The target is an anti-sigma factor antagonist from Bacteria, and the binder is a nanobody, a single antibody domain that makes contact mainly through three loops, CDR1 to CDR3.

Target: MFIKKELSKEQVLLKISLPLDGETAVTFQEYLDELLAGPHKIITFDLTEVKAINSSSLGKILLFRQKLIDQVRTFQIRGCSDQLYSVFKLILFDRIIDIKKERTITI
Starting nanobody: QVQLVESGGGLAKPGGSLRLSCVATGTIGPDRIWGWYRQAPGKDRELVAEIYPEGEIDYADSVKGRFTISRDDAKNAVYLQMSDLKSEDTAVYYCNIEQIRKRGLRSEEEDYWGQGTRVTVSS

In silico complex, binder last:
């Protein structure tokens, strides 16, 4: 399930509890579009419960991040498994996205 | 027909402590986010603390390290332990449940609110 939670006027959290794959791709894009159209300056993903992610979904995250940068908005990840974090390090996402494995979310 | 009943508000001195309680009546699903919000005079209502169904907790920066949220699922209750109270903590505190319902792959949220309990911190 996807849960979008407004933490403050400045920050929104997207918590994802589904694999990011072909079956979730349309819904994932819908949430990305809603966040892009939204007013929050800081977008935080909680990926603690994401067990699998495909290359198409990684591409969606990269494009989403770029669009936020163009809007002078911040993207960060707070919470992911050791396995998912290893994928992020392998593809160098940790060099361009502020990622912490621990779910420490500050409002 | 969900009702939230807060208790435990009142007067405190700076540096003091209060414990807020909130008990829900009615049937609420397991996918619920418990929250405490507060509203000071002339200000917007703001999130103080929340606890997710899986146990993840978020705190506002202004209360982190001083306040502790906890829940008792058997009693259908949520608590806010407030320590090292400051005058800036003066507000009406509201209990909230955000009920999460799955609609396909999306979620739908419904909020229930208590009537609030007043906390005043003054010297």
């Amino acid at each position: 399930m996807f849960i979008k939670k407004e933490l403050s006027k400045e920050q929104v959290l997207l918590k994802i509890s589904l694999p990011l794959d072909g079956e979730t791709a349309v819904t994932f894009q819908e949430y990305l579009d809603e966040l892009l159209a939204g007013p929050h300056k800081i977008i935080t993903f909680d990926l603690t419960e994401v067990k699998a992610i495909n290359s198409s979904s990684l591409g969606k995250i990269l494009l989403f991040r770029q669009k936020l940068i163009d809007q002078v908005r911040t993207f960060q990840i707070r919470g992911c498994s050791d396995q998912l974090y290893s994928v992020f390090k392998l593809i160098l996402f940790d060099r361009i996205i502020d990622i912490k494995k621990e779910r420490t979310i500050t409002i | 027909q969900v009702q939230l009943v807060e208790s435990g508000g009142g007067l405190a001195k700076p540096g003091g402590s209060l414990r807020l309680s909130c008990v829900a009546t009615g049937t609420i699903g397991p996918d619920r986010i418990w929250g405490w919000y507060r509203q000071a005079p002339g200000k917007d209502r703001e999130l103080v603390a929340e606890i997710y169904p899986e146990g993840e907790i978020d705190y506002a920066d202004s209360v982190k390290g001083r306040f502790t949220i906890s829940r008792d699922d058997a009693k259908n209750a949520v608590y806010l332990q407030m320590s090292d109270l400051k005058s800036e903590d003066t507000a009406v505190y509201y209990c909230n449940i955000e009920q999460i319902r799955k609609r396909g792959l999306r979620s739908e949220e419904e909020d229930y609110w208590g009537q609030g309990t007043r906390v005043t911190v003054s010297s």

Residues are numbered sequentially along each chain as shown. The site combines the target's first strand (Phe2 to Lys5), a helix carrying Glu23 to Glu34, and the tail from Arg103 to Ile107. It is a patchwork: positive charge at Lys5, Lys9, Lys15 and Arg103, negative charge at Glu30 and Glu34, and greasy side chains such as Ile3, Ile105 and Ile107 between them. The starting binder answers with opposite charges. Its Glu50 and Glu98 both pair with target Lys5, Glu56 with Lys15, Asp58 with Arg103, and Arg106 with Glu30 and Glu34. Each effect on binding is a computational call, based on how a structure prediction model scored the interface, and the structures are computed too; nothing here has been measured.

The first variant, E56Y+D58W+E98W, puts aromatic rings at two CDR2 positions and one in CDR3. It ranks far lower than the starting design, which remains the running best. In that design the three acids pair with target Lys15, Arg103 and Lys5; in the variant, the model cannot place the binder with confidence. Losing three negative charges opposite basic residues is a likely reason, though the swaps can't be separated.

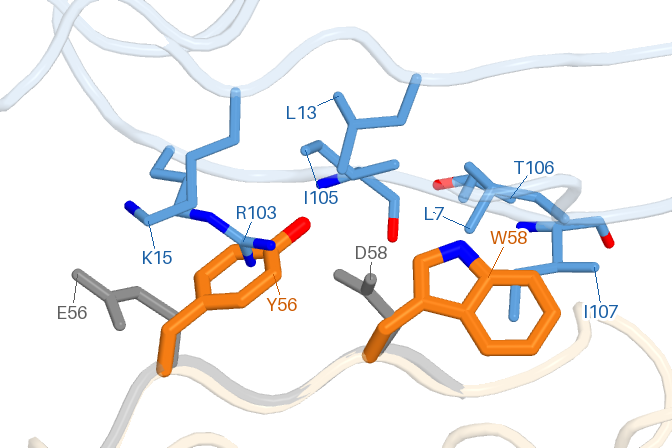
E56Y and D58W near target Lys15, Arg103 and Ile105, with the variant laid onto the earlier pose; old side chains are gray, new ones orange and target residues blue. These views use one predicted model apiece and draw its polar contacts as dashes; a bond that most other predictions lack is treated as absent in the text.

Next comes E56R+Y59F+R106L, two swaps in CDR2 and one in CDR3. Predicted affinity falls sharply, and the starting design stays. Glu56 had bridged to target Lys15, Tyr59 had only grazed Ile105 and Ile107, and Arg106 had paired with Glu30 and Glu34 while stacking against Tyr31. No reliable placement survives. Arginine at 56 would probably repel Lys15, and leucine at 106 cannot pair with the acids.

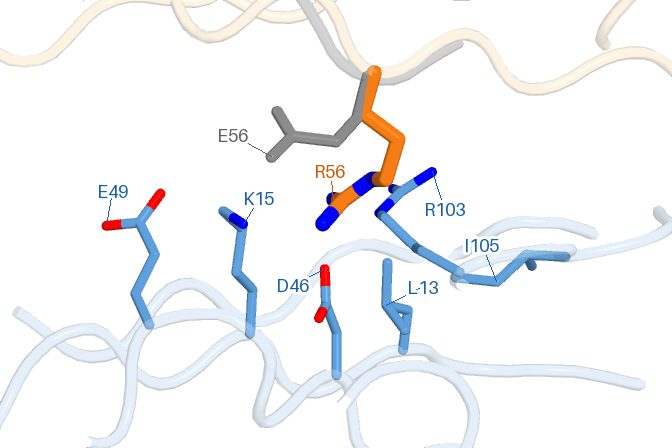
E56R beside target Lys15, Asp46, Glu49 and Arg103, with the variant laid onto the earlier pose.

The variant Y52F+D58Y+R106Y is a much poorer predicted binder, so nothing is carried forward. Tyr52, in CDR2, had rested on target Lys15, while Asp58 and Arg106 had made their salt bridges. The new contacts can't be read with confidence. Two charged partners are replaced by uncharged rings, which plausibly costs more than the rings return.

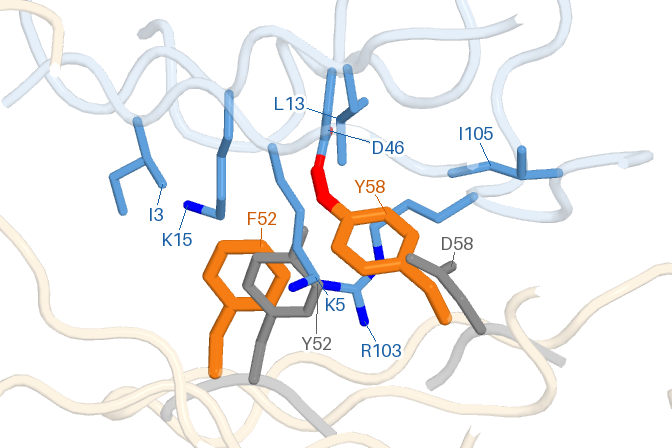
Y52F and D58Y near target Lys15, Arg103 and Ile105.

D58Q tests a single position, and the predicted effect is strongly negative; the starting design holds. Asp58 pairs with target Arg103 and also touches Ile105 and Ile107. Glutamine is polar but uncharged, so it cannot form that salt bridge, and the modelled placement becomes unreliable. The missing charge is the simplest explanation.

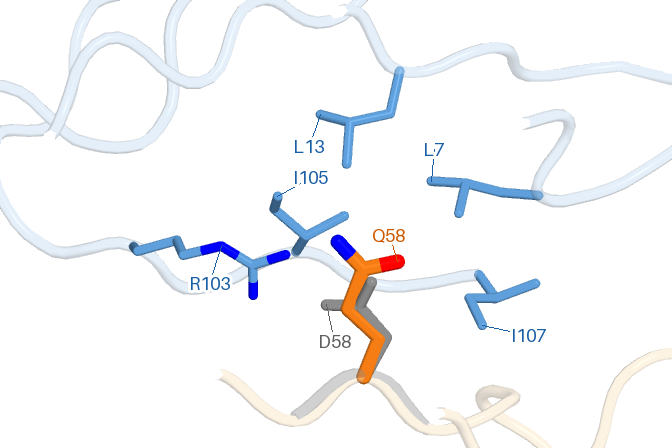
D58Q near target Arg103, Ile105 and Ile107, with the variant laid onto the earlier pose.

E50K+I57L changes two more CDR2 residues and is predicted to be very harmful, leaving the running best unchanged. Glu50 had packed against target Lys5 and paired with it; Ile57 had merely brushed Arg103. With the swaps, the pose is no longer trustworthy. Lysine facing lysine should repel, which makes E50K the likelier culprit, but the pair was not split.

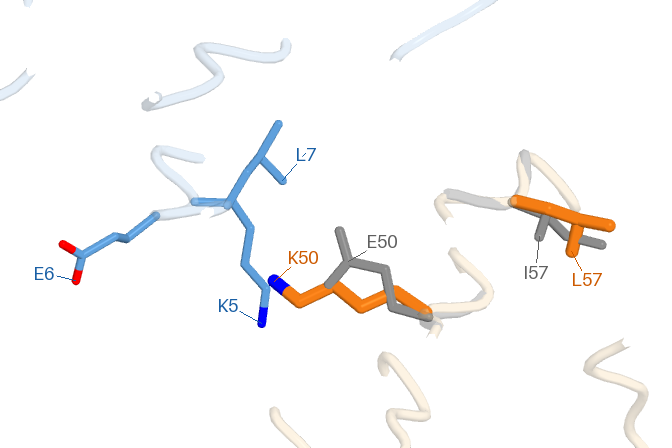
E50K and I57L near target Lys5, Glu6 and Leu7, with the variant laid onto the earlier pose.

R106A trims the CDR3 arginine to a methyl group. It ranks far lower, and the starting design is kept. Arg106 had bridged to target Glu30 and Glu34 and packed on Tyr31. Alanine has neither the charge nor the reach to do either, and the model loses confidence in where the binder sits.

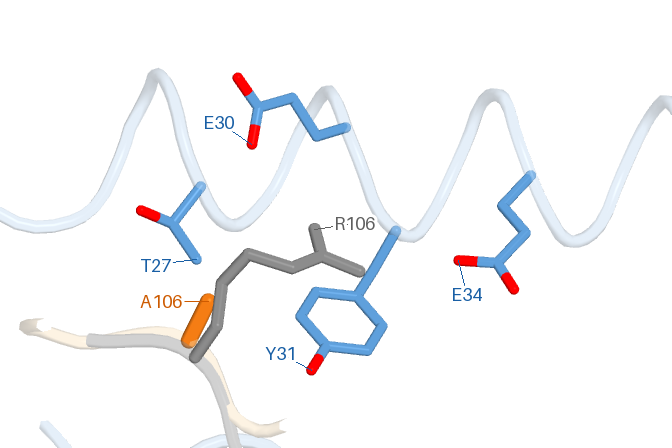
R106A facing target Glu30, Tyr31 and Glu34.

Y52F, now on its own, removes just one hydroxyl from CDR2. Even so, predicted affinity drops steeply and the swap is not kept. Tyr52 had packed on target Lys15; Phe52 gives no dependable placement. Loss of a polar group may matter beside a lysine, but the listed contact was packing, so the contacts don't really explain so large an effect.

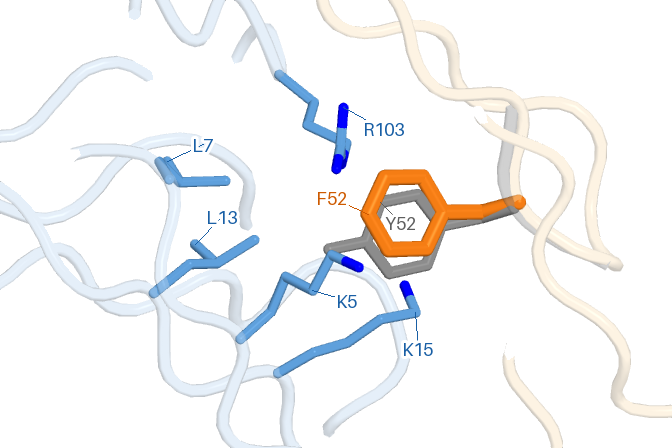
Y52F near target Lys5, Lys15 and Arg103, with the variant laid onto the earlier pose.

Y52D puts an acid at the same place. It too is a far poorer predicted binder, and the starting design continues. A negative charge near target Lys15 might look attractive, yet the pose again becomes uncertain. Aspartate is small and has no ring, so the packing surface that tyrosine offered is probably missed.

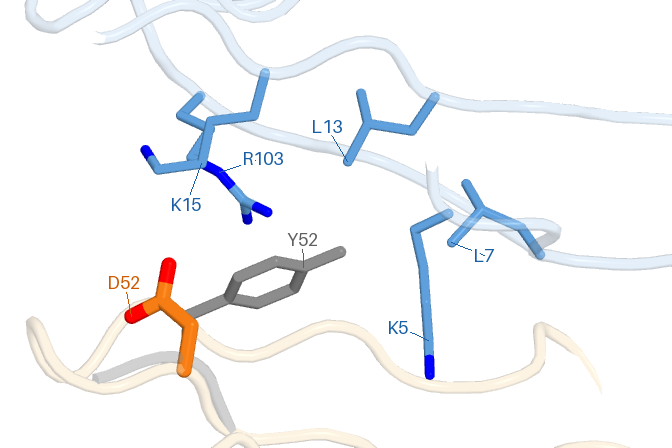
Y52D near target Lys5, Lys15 and Arg103, with the variant laid onto the earlier pose.

D31L+E109S makes one swap in CDR1 and one in CDR3. It ranks far higher and becomes the running best, so both swaps are carried forward. Asp31 had only skimmed target Met1, whereas Leu31 packs on it. Glu109 had grazed Ile3 and Lys4; Ser109 makes no lasting contact. Elsewhere, binder Lys102 now packs on Met1, and Leu105 gains a backbone-to-backbone hydrogen bond with Phe2. Leucine meeting methionine is a good greasy match, but the gain belongs to the pair.

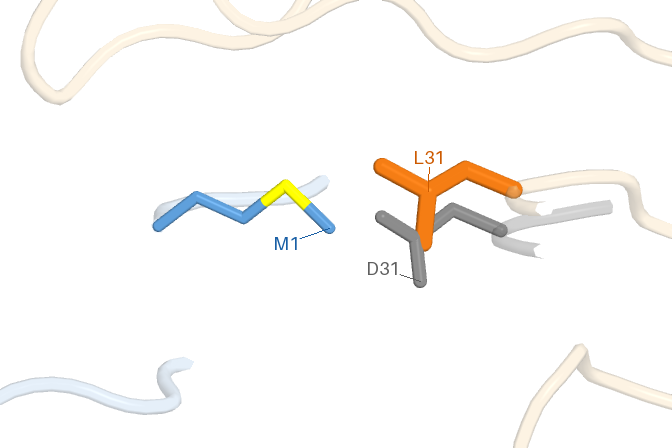
D31L beside target Met1.

On that design, P53F+E56T+K102E alters two CDR2 positions and one in CDR3. The variant is a better predicted binder, and all three swaps stay. Pro53 had no steady contact; Phe53 packs on target Ile3. Glu56 had bridged to Lys15 and Arg103 but sat close to the acids Asp46 and Glu49; Thr56 keeps only packing on Arg103, while binder Glu54 picks up a salt bridge with Lys15. Residue 102 packs on Met1 before and after. Added greasy contact and less acid crowding may both help, with no way to apportion credit.

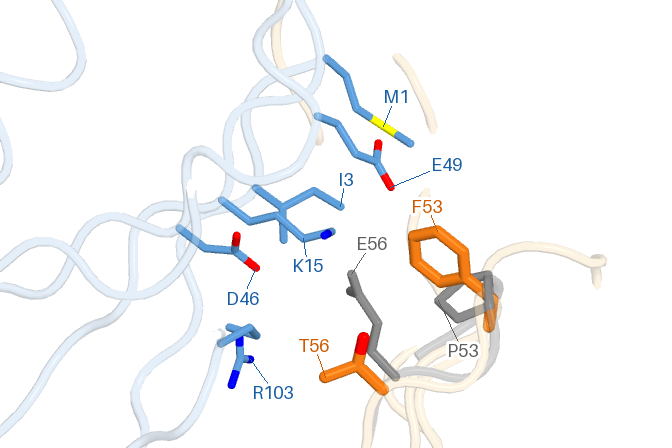
P53F and E56T near target Ile3, Lys15, Asp46, Glu49 and Arg103.

D58N returns to the aspartate that pairs with target Arg103. The predicted effect is strongly negative, and the swap is dropped. Here the contacts can be read: Asn58 packs on Ile105 and its side chain hydrogen-bonds to that residue's backbone, but the salt bridge is gone. As with D58Q, a neutral side chain of similar character seems unable to replace the charge.

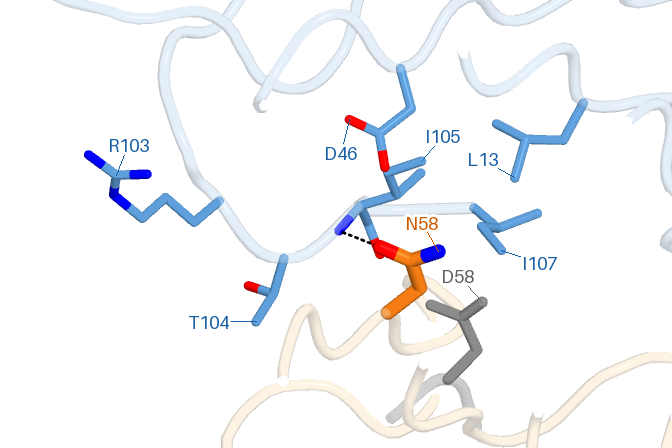
D58N near target Arg103, Thr104, Ile105 and Ile107.

L31D+Y52G restores the original CDR1 aspartate and strips CDR2 residue 52 of its side chain. Predicted affinity falls sharply, so Leu31 and Tyr52 remain. They had packed on target Met1 and Lys15 respectively, and no confident placement replaces them. Both swaps remove nonpolar surface, a plausible cause, though their shares are unknown.

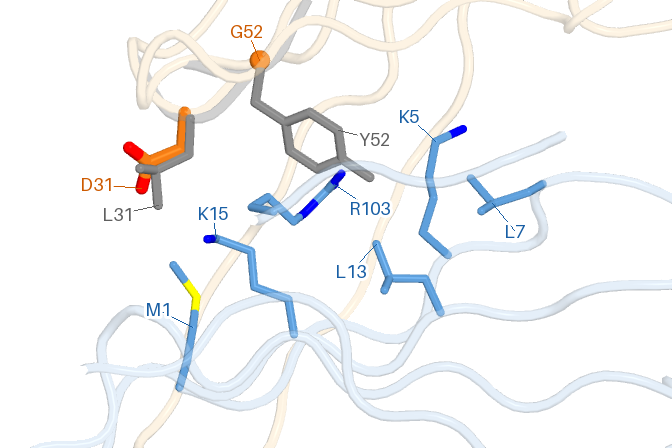
L31D and Y52G near target Met1, Lys5 and Lys15, with the variant laid onto the earlier pose.

R106F trades the CDR3 arginine for a ring. It is predicted to be very harmful, and the arginine stays. The binder shifts to a different pose, in which Phe106 packs on target Lys4, Tyr31, Glu34 and Leu35. That is plenty of contact, but phenylalanine cannot answer the charge of Glu30 and Glu34, which probably matters more.

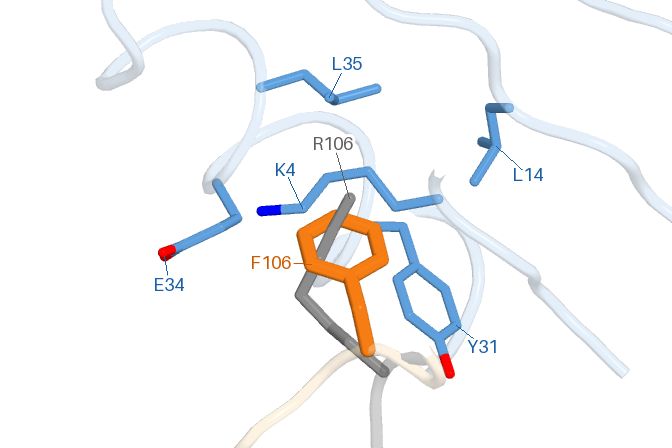
R106F near target Lys4, Tyr31, Glu34 and Leu35, with the old binder laid onto the new pose.

D58N+E98R+S107G combines one CDR2 swap with two in CDR3. It ranks far lower, and the running best is unchanged. The modelled binder moves to another part of the target: Asn58 packs on Ile96, Arg98 packs on Leu92 and hydrogen-bonds to the backbone of Leu90, and Gly107 hardly meets Leu90. The bridges to Arg103 and Lys5 are lost, as are Ser107's hydrogen bonds with Phe2 and Tyr31. Arginine would likely repel Lys5 at the original site.

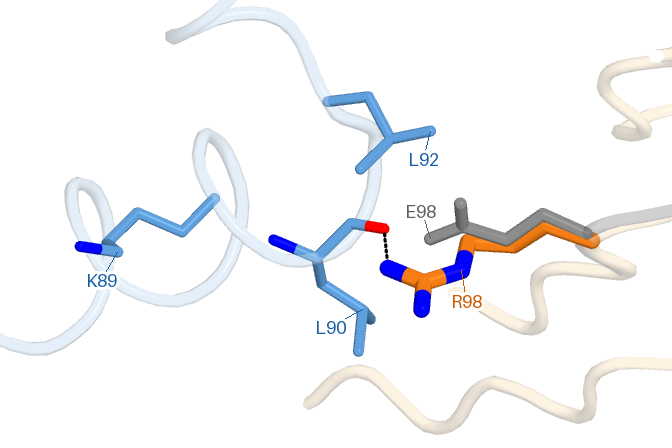
E98R near target Lys89, Leu90 and Leu92, with the old binder laid onto the new pose.

F53Y+R106H+S107T makes gentler changes, yet it is a much poorer predicted binder and none is kept. Tyr53 packs on target Met1 as well as Ile3. His106 packs on Thr27 and Tyr31 and hydrogen-bonds to Glu30 and Tyr31, but forms no salt bridge. Thr107 packs on Met1 and keeps the side-chain hydrogen bond to Phe2's backbone, while losing the backbone one to Tyr31. Histidine is usually mostly uncharged, so weaker pairing with the acids is a reasonable guess.

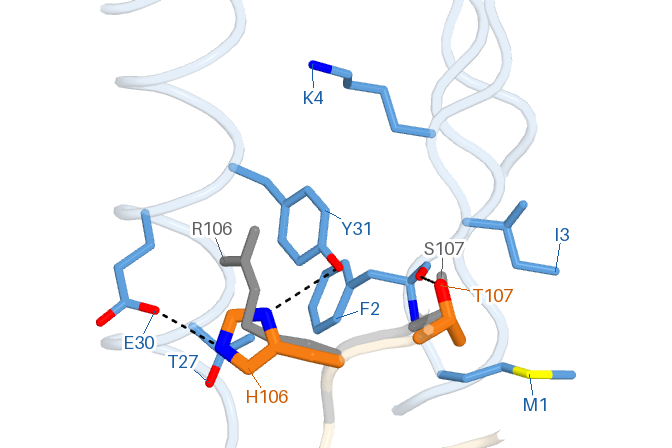
R106H and S107T near target Met1, Phe2, Thr27, Glu30 and Tyr31.

S107L isolates the CDR3 serine. The swap is predicted to be strongly harmful, and serine is retained. Ser107 uses its side chain to hydrogen-bond to the backbone of target Phe2, and its own backbone to hydrogen-bond to Tyr31. With leucine the pose is no longer dependable; a bulky, nonpolar side chain cannot make the first of these bonds.

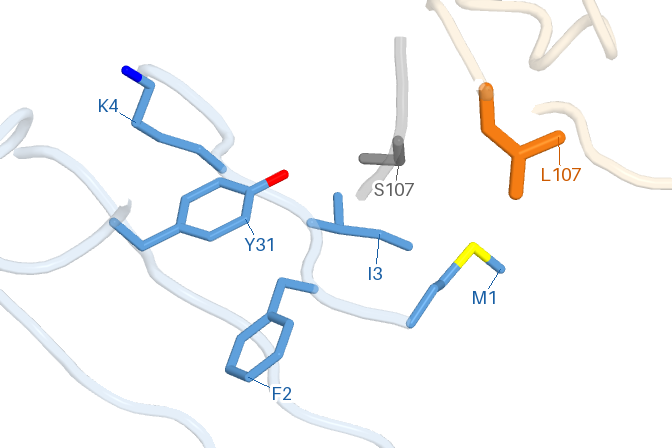
S107L near target Met1, Phe2, Ile3 and Tyr31.

Y52W enlarges the CDR2 ring. This variant ranks higher and becomes the running best. Tyr52 had packed on target Lys15 alone; Trp52 reaches Ile3, Lys5, Leu13 and Lys15. Asp58 also packs on Ile107, and new backbone-to-backbone hydrogen bonds join Tyr59 to Ile107 and Ser107 to Phe2. Leu31 gives up its packing on Met1. Tryptophan's broad aromatic surface, which suits both greasy and lysine side chains, is the likely benefit.

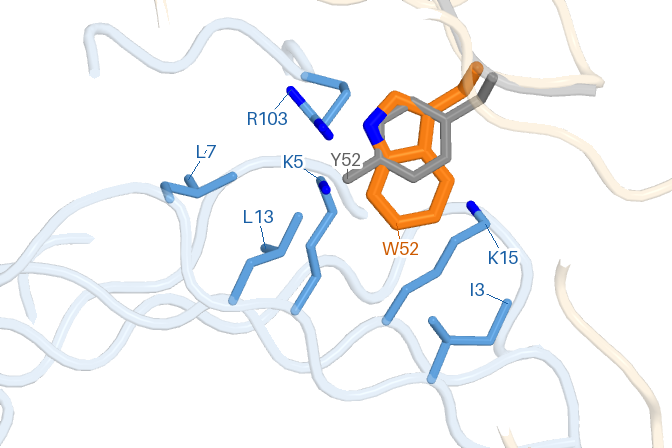
Y52W near target Ile3, Lys5, Leu13 and Lys15.

The overall best is this last design, which carries D31L, Y52W, P53F, E56T, K102E and E109S and ranks far higher than the start.

Final nanobody: QVQLVESGGGLAKPGGSLRLSCVATGTIGPLRIWGWYRQAPGKDRELVAEIWFEGTIDYADSVKGRFTISRDDAKNAVYLQMSDLKSEDTAVYYCNIEQIRERGLRSESEDYWGQGTRVTVSS

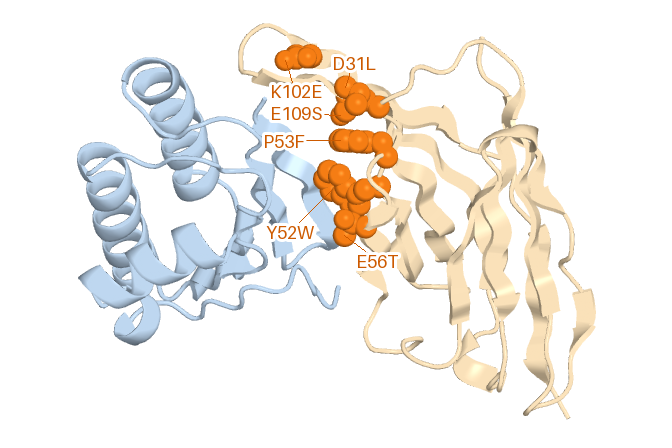
The whole final complex, with the target pale blue, the binder pale orange and the side chains that differ from the start as orange spheres.

What the predictions favor is, first, matched charge. Binder position 106 wants arginine for target Glu30 and Glu34: alanine and phenylalanine fail alone, and leucine, tyrosine and histidine fail in combinations. Position 58 wants aspartate for Arg103, since even asparagine and glutamine fail alone. Glutamate at 50 and 98 suits Lys5, and reversing either charge is best avoided, although those swaps were tried only in company. Position 56 is more tolerant: threonine appears in an improved design, where Glu54 takes over Lys15.

Second, position 52 wants a large aromatic with some polar character. Tryptophan beats tyrosine, while phenylalanine and aspartate fail alone, though these were tried in an earlier background. Position 107 favors a small serine that can hydrogen-bond to Phe2's backbone; leucine fails alone, and glycine and threonine fail in company. Finally, greasy side chains at 31 and 53 seem to suit Met1 and Ile3, but both arrived alongside other swaps, and Leu31 no longer packs on Met1 in the final design, so that lesson is tentative.